The target is a DUF503 domain-containing protein from Spirochaetota, or possibly one domain of it: MFIIIGYVKFFIEEASSLKDRRNIVKSVLRSLKNRFNISLVEWEDGEDFHYGKIGISAICNGRSSVNSLKEKIINFIDSYYPGRICDYSFQIEDIGDFDR

The starting binder is an antibody Fv: VH: EVQLQESGPSLVKPSQTLSLTCSVTGDSEDIDVFSWIRKFPGNKLEYMGYIKFDGITFYHPSLKSRISITRDTSKNQYYLQLNSVTTEDTATYYCARIGKPYWGQGTSVTVSS VL: DIVLTQSPATLSVTPGDSVSLSCRASQSVGVQLHWYQQKSHESPRLLIKYTDTLLSGIPSRFSGSGSGTDFTLSINSVETEDFGMYFCQQTGKMPITFGGGTKLEIK

This is the structural model for those sequences.
């Protein structure tokens, strides 16, 4: 059993304030949560309101399912902000015999 | 498997409007972003624009006055309209989903009297 | 507009060689640099997005690196199916632009 943990950072061209960034990121989070069975958090990283950052975690049955989920999340954010993902990172942990 | 197929005239006269259709088959996502790209003679690529799932468009600034990208989601079709064409618009035209590997096969368009 | 300069224009290699293709941007594009392959008589195919992320189904012999203005596509142990044109594309600044391409050909 695998866990995926990561974040995605993207440029929000239309944002004009920290409040504006927060509202936009929350809208993206809501859409992701409706689409995927994942845990999400807004990651308020820095004062630059043009950069949104979200934290992501999920449990998957196999490593191929983890990679598929990662790609789908990236593609979903890319549909809102085409080509504007400026950073992302995901870690995959094998949680082994969790229920021993 | 999503398949993309461009269609339209292969010959258009100068000053006319070029109209192309991208027909999409297979299970495309409702959030997919569709774009039009063209390849000129000499292998130069130009990104023309895209249409998002919510209908919002982006156009290359040099084309903005004469380009229109639209869609019919019930037919799963995407359209390119390029007004007032010149011989410099002669190219192979492709549709593609942003962030996905495969483009359509392309359609060759010649603008000539 | 950001100009992407690809070098060399042509790269002649023998299958099994390892190669690097360069893409240099006139201004920083961060990590928003993508790589396409176009084989003869085929449509372009996206290989790598965001500098170093291989798309599903792309062989692991392909890799990308760089940031800012200098980017590299590397192919470890070139196979006969790899010959063709390679284009870089940037989305860090509008308008979206492509490089002029590098032709990878058999020596």
């Amino acid at each position: 059993m695998f866990i995926i943990i990561g974040y995605v950072k993207f440029f929000i061209e239309e944002a004009s304030s920290l409040k504006d960034r927060r509202n936009i990121v929350k809208s993206v989070l809501r859409s992701l949560k409706n689409r995927f069975n994942i845990s999400l958090v807004e990651w308020e990283d820095g004062e630059d309101f043009h950069y949104g950052k979200i934290g992501i975690s999920a449990i998957c049955n196999g490593r191929s399912s983890v990679n598929s989920l990662k790609e789908k999340i990236i593609n979903f954010i890319d549909s809102y902000y085409p080509g504007r993902i400026c950073d992302y990172s995901f870690q995959i942990e094998d949680i082994g015999d969790f229920d021993r | 498997e999503v398949q993309l197929q461009e269609s339209g005239p292969s010959l258009v006269k100068p000053s006319q409007t070029l109209s192309l259709t991208c027909s999409v088959t297979g299970d495309s996502e409702d959030i997919d972003v569709f774009s039009w790209i063209r390849k000129f003679p000499g292998n130069k690529l130009e990104y023309m624009g895209y249409i998002k799932f919510d209908g919002i468009t982006f156009y290359h600034p040099s084309l903005k006055s004469r380009i229109s990208i639209t869609r019919d989601t019930s037919k799963n079709q995407y359209y390119l309209q390029l007004n007032s064409v010149t011989t410099e618009d002669t190219a192979t035209y492709y549709c593609a989903r942003i962030g996905k590997p495969y483009w359509g096969q392309g359609t060759s368009v010649t603008v000539s009297s | 507009d950001i100009v992407l300069t690809q070098s060399p224009a042509t790269l002649s290699v023998t299958p099994g060689d390892s190669v690097s293709l360069s893409c240099r941007a006139s201004q920083s594009v961060g990590v928003q640099l993508h790589w396409y392959q176009q084989k003869s008589h085929e449509s372009p195919r996206l290989l790598i997005k965001y500098t170093d992320t291989l798309l599903s189904g792309i062989p692991s012999r392909f890799s990308g690196s760089g940031s800012g203005t200098d980017f590299t596509l590397s192919i470890n142990s070139v196979e006969t199916e790899d010959f063709g044109m390679y284009f870089c594309q940037q989305t860090g600044k509008m308008p979206i632009t492509f490089g002029g391409g590098t032709k990878l050909e058999i020596k």

Binder residues carry H: for the heavy chain or L: for the light, numbered sequentially along each chain, while target residues have no prefix. Both the structures and the outcomes are computed, so every statement about binding is a prediction from a modeled interface rather than a measurement.

The site runs from a target helix bearing N75, F76, D78, S79 and Y80, through the loop containing P82, G83 and R84, into a strand from I85 to Y88. The heavy chain covers much of the helix and P82, and forms a salt bridge with nearby R35. The light chain lies along the loop and strand and reaches back to N75 and D78. Each variant is compared with its parent, the best design up to that point.

## Variant 1: L:Q32W

L:Q32W comes out behind in the prediction. The parent's glutamine, in CDR-L1, rests against I85 and C86 at the start of the target strand. The tryptophan variant cannot be placed reliably, so its contacts are unknown. A rigid double ring may simply be too large for a space that suits a slim, flexible amide.

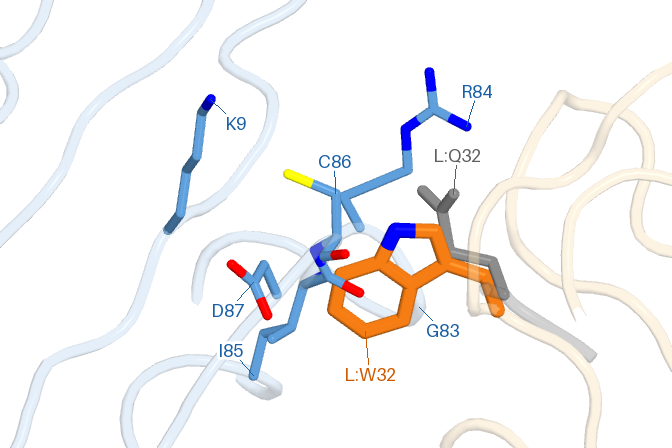
L:Q32W is overlaid on the parent's pose, with the old side chain in gray, the new one in orange and target residues, including I85 and C86, in blue. Here and below, any dashes link polar atoms that lie close in one sampled model; the text counts only contacts that most of the models share.

## Variant 2: H:K100L/L:T91V

The pair H:K100L/L:T91V ranks far lower than the parent. H:K100 in CDR-H3 only grazes N75, whereas L:T91 in CDR-L3 hydrogen-bonds with the G83 backbone and, through its own backbone, with R84. Valine keeps threonine's shape but lacks its hydroxyl, which could matter beside an exposed loop backbone. With two mutations and no dependable pose, the cause remains open.

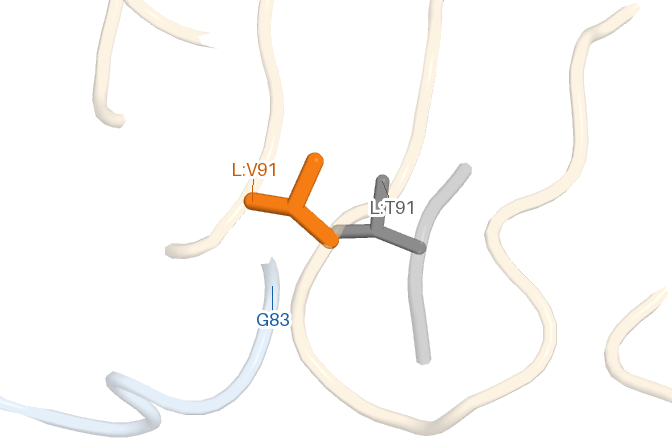
L:T91V is shown beside target G83.

## Variant 3: H:I31Y/H:K52E

With H:I31Y/H:K52E, the design ranks lower. In the parent, H:I31 in CDR-H1 lies on F76 and S79, and H:K52 in CDR-H2 leans on Y80 and hydrogen-bonds to its backbone. Tyrosine needs more room than isoleucine, and glutamate cannot donate a hydrogen bond as lysine can. Either might be responsible, but the variant's structure is too uncertain to say.

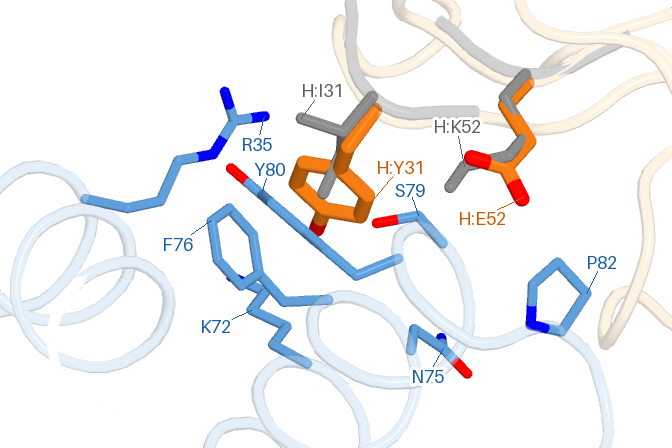
H:I31Y/H:K52E is superimposed on the parent's pose near target F76, S79 and Y80.

## Variant 4: L:I96W

L:I96W comes out far ahead in the prediction and becomes the parent. The isoleucine in CDR-L3 makes no consistent contact with the target, but tryptophan reaches P82 and G83. A proline ring stacks well against an aromatic face, and glycine lets a flat ring approach the backbone closely. The gain belongs to this single mutation and probably comes from filling empty space against the loop.

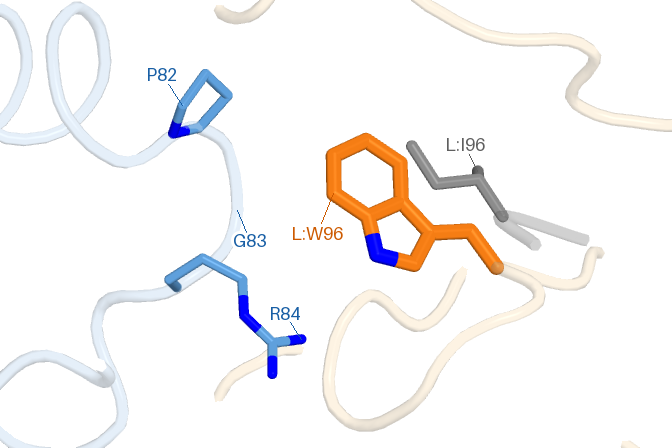
L:I96W appears with target P82, G83 and R84.

## Variant 5: H:V33L/L:T91S

H:V33L/L:T91S falls behind the new parent. H:V33 in CDR-H1 touches both S79 and P82, while leucine keeps only P82, and nearby H:I31 loses its contact with F76. Serine at L:91 preserves the interactions with G83 and adds a backbone hydrogen bond to R84. The losses suggest that the longer leucine disturbs the fit against the helix, although neither mutation is tested alone.

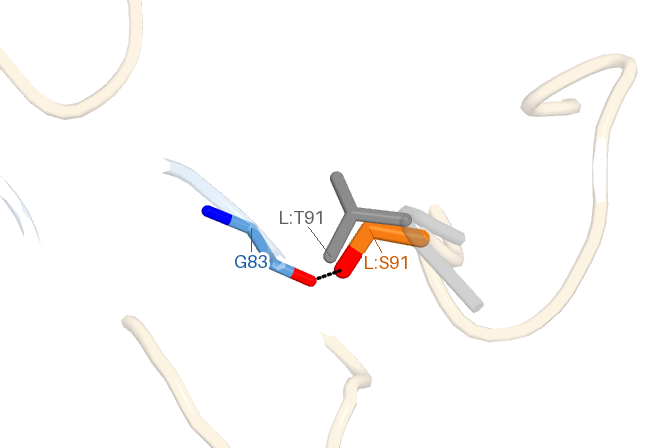
L:T91S is drawn next to target G83.

## Variant 6: H:D30V/L:V31T

The prediction places H:D30V/L:V31T below the parent. Valine at H:30 gives up the aspartate's salt bridge with R35 and finds no replacement. In CDR-L1, L:V31 lies against C86 and D87, and threonine exchanges that packing for a hydrogen bond to the C86 backbone. The new bond apparently does not make up for the lost charge pair and packing.

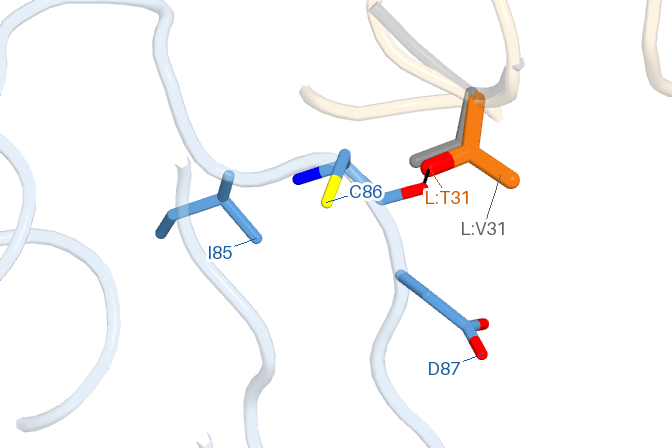
L:V31T is seen alongside target I85, C86 and D87.

## Variant 7: H:F53L/L:Q32R

H:F53L/L:Q32R ranks much lower. The ring of H:F53 in CDR-H2 rests on Y80, a contact that leucine does not maintain. Arginine at L:32 still touches I85 and C86 and adds R84, but loses the hydrogen bond that glutamine makes to the G83 backbone in this parent. It also brings a positive charge next to that of R84, which is likely to be unfavorable.

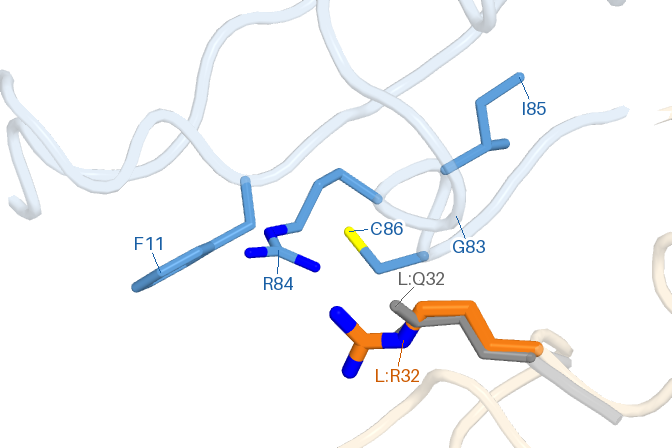
L:Q32R is shown among target G83, R84, I85 and C86.

## Variant 8: L:G92D

L:G92D ranks about level with the parent and is not carried forward. The glycine in CDR-L3 has no lasting contact, while the aspartate hydrogen-bonds to R84 through its backbone. An acid near an arginine might be expected to form a salt bridge, but none appears, which may be why the added charge earns nothing.

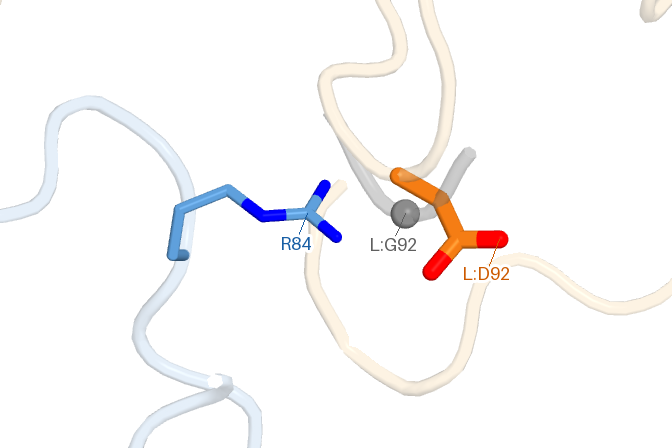
L:G92D is pictured with target R84.

## Variant 9: L:Q32Y

L:Q32Y comes out far behind. It removes the amide that bonds to the G83 backbone while fitting against I85 and C86, and the variant yields no trustworthy pose. Together with the tryptophan result, this suggests that the position tolerates large aromatic side chains poorly.

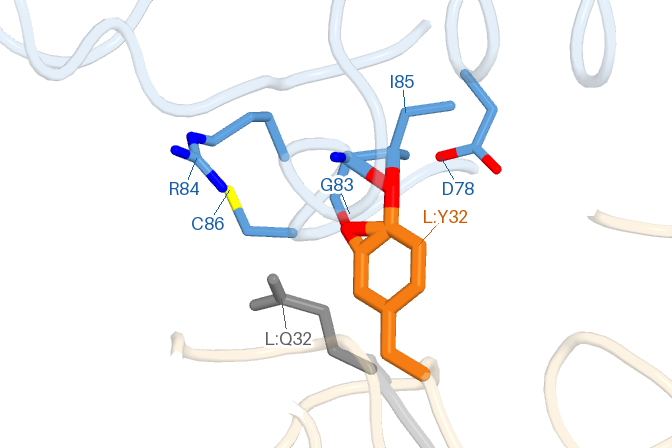
L:Q32Y is displayed with target D78 and G83 through C86.

## Variant 10: H:F53L

On its own, H:F53L leaves the ranking essentially unchanged, and the parent keeps phenylalanine. Leucine again loses Y80, while H:V33 comes away from S79 and H:K52 no longer lies against Y80 and P82. The contacts do not explain why these losses cost so little. The result does clarify variant 7, where L:Q32R now looks like the main cause of the large drop.

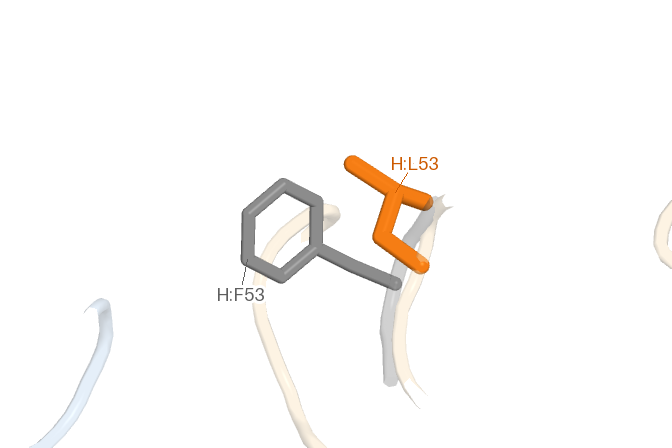
H:F53L is shown with the parent laid onto the variant's pose and no target residue near enough to draw.

## Variant 11: H:I31D/L:Q32K

Combining H:I31D/L:Q32K puts the design far lower. Aspartate at H:31 gains a salt bridge with R35 and still touches S79, but loses the F76 contact and the backbone hydrogen bond to S79. Lysine at L:32 behaves like arginine, lying along R84, I85 and C86 without bonding to G83. That repetition suggests a positive charge is unwelcome here, though the loss of isoleucine may contribute too.

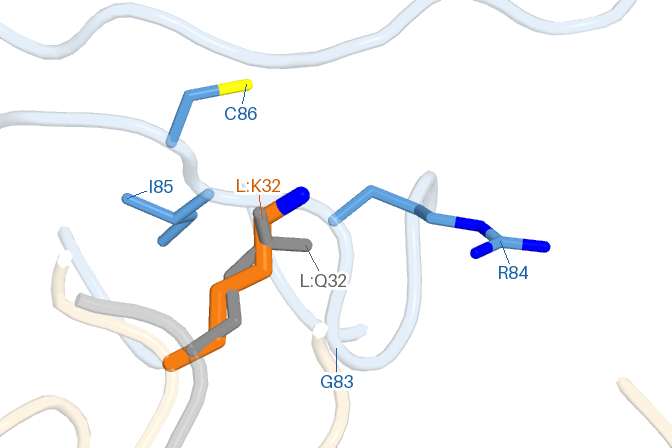
L:Q32K appears beside target G83, R84, I85 and C86.

## Variant 12: H:F58W

H:F58W roughly ties with the parent, which is retained. The phenylalanine in CDR-H2 only brushes E13, in a target loop at the edge of the site, and tryptophan makes no persistent contact. A larger aromatic ring seems to offer little to this acidic neighbor.

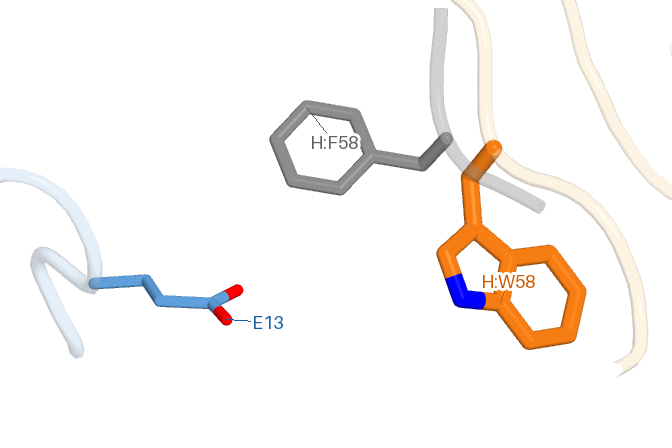
H:F58W is drawn with target E13.

## Variant 13: H:V33D/L:W96M

H:V33D/L:W96M lands far behind in the prediction. Both parent residues touch P82, with H:V33 also meeting S79 and L:W96 covering G83. The variant's pose is unreliable, but aspartate would put a charge against the nonpolar proline, and methionine would remove the broad aromatic face. Both could plausibly weaken the same patch, and their shares cannot be separated.

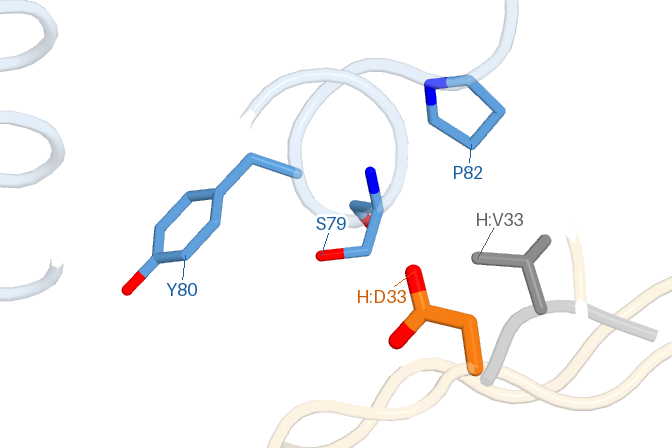
H:V33D is shown near target S79, Y80 and P82.

## Variant 14: L:Y50F/L:S56Q

The CDR-L2 pair L:Y50F/L:S56Q ranks about the same and is set aside. Phenylalanine keeps the tyrosine's packing against I74, D78, I85 and Y88 but loses its hydrogen bonds, including those to D78 and the loop backbone. Glutamine at L:56 drops the serine's bond to E71. Nearby, L:Q32 and L:T91 stop bonding to G83, and L:Q32 bonds to the I85 backbone instead. The even result suggests that ring packing matters more than the hydroxyl at L:50, perhaps because burying polar groups has a cost of its own.

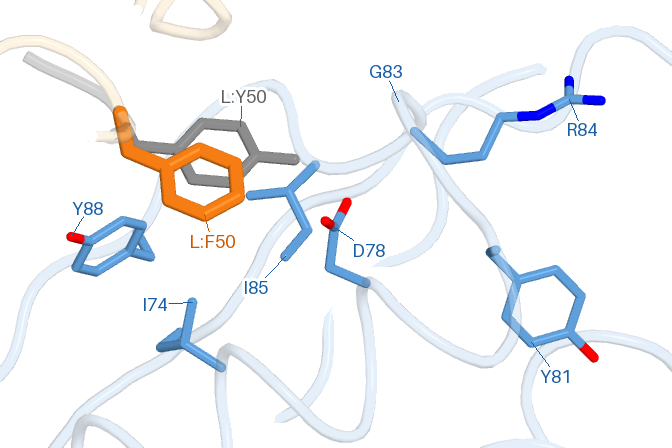
L:Y50F is surrounded by target residues including I74, D78, I85 and Y88.

## Variant 15: H:F58R/L:G30E

H:F58R/L:G30E comes out ahead, and both mutations pass into the parent. Arginine at H:58 turns a glancing contact with E13 into a salt bridge, supplying the complementary charge that tryptophan lacks. Glutamate at L:30 reaches C86, where glycine has no stable contact, and L:Q32 shifts its hydrogen bond from the G83 backbone to R84. The salt bridge is an appealing explanation, but no variant isolates either mutation.

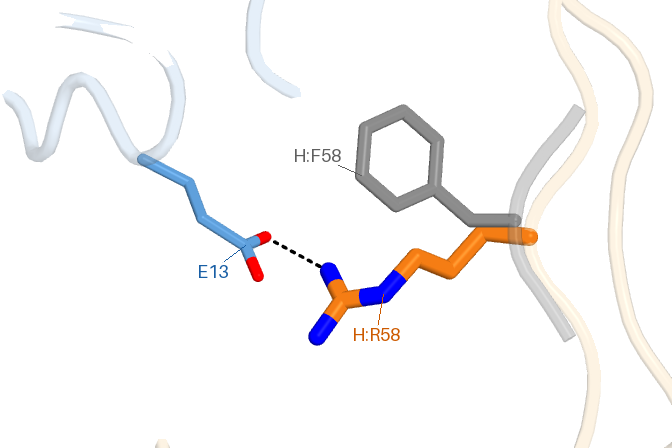
H:F58R is pictured beside target E13.

## Variant 16: L:D52K/L:T53V

L:D52K/L:T53V ranks higher than its parent and is kept. The aspartate and threonine in CDR-L2 both hydrogen-bond to Y88. Their replacements lie against that tyrosine instead, and the valine also reaches I74. Valine and the long hydrocarbon stem of lysine probably suit this largely nonpolar surface better than short polar groups do, though the credit belongs to the pair.

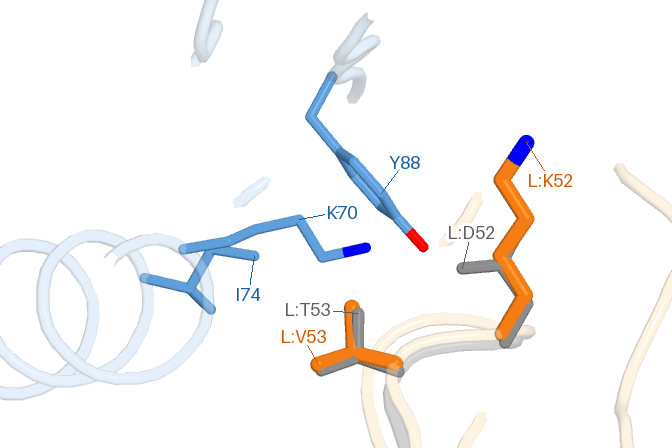
L:D52K/L:T53V is shown with target K70, I74 and Y88.

## The resulting design and what the target favors

Variant 16 is the best design overall. It carries H:F58R/L:G30E/L:D52K/L:T53V/L:I96W, ranks far higher than the start and has a confidently predicted interface.

Its sequence is: VH: EVQLQESGPSLVKPSQTLSLTCSVTGDSEDIDVFSWIRKFPGNKLEYMGYIKFDGITRYHPSLKSRISITRDTSKNQYYLQLNSVTTEDTATYYCARIGKPYWGQGTSVTVSS VL: DIVLTQSPATLSVTPGDSVSLSCRASQSVEVQLHWYQQKSHESPRLLIKYTKVLLSGIPSRFSGSGSGTDFTLSINSVETEDFGMYFCQQTGKMPWTFGGGTKLEIK

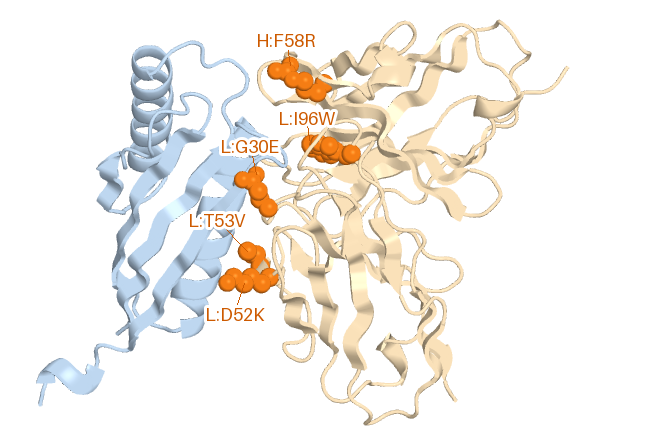
The whole final complex is shown with the target in pale blue, the binder in pale orange and the side chains that differ from the start as orange spheres.

The predictions favor a binder that closely surrounds the target loop at P82 and G83. Tryptophan at L:96 has the clearest support, and it shares P82 with H:Y50 and the small, nonpolar H:V33, while L:T91 hydrogen-bonds to G83. Where the loop joins the strand, L:32 does best as a slender, neutral glutamine.

Along the helix and strand, the favored design keeps isoleucine at H:31 against F76, lysine at H:52 by the Y80 backbone and an aromatic ring at L:50. It covers C86 with L:E30 and L:V31, and the I74 and Y88 patch with L:K52 and L:V53. At the edges it pairs opposite charges, H:D30 with R35 and H:R58 with E13. These preferences come from paired mutations and are therefore less certain.

The predictions argue against large aromatics at L:32, and probably against positive charge there. They also suggest caution about lengthening or charging H:33, removing the ring at L:96 or giving up the acid at H:30. A bigger ring at H:58, an acid at L:92 or leucine at H:53 makes little difference. Added bulk is favored where it reaches uncovered target surface, and is best avoided where a smaller side chain already fits.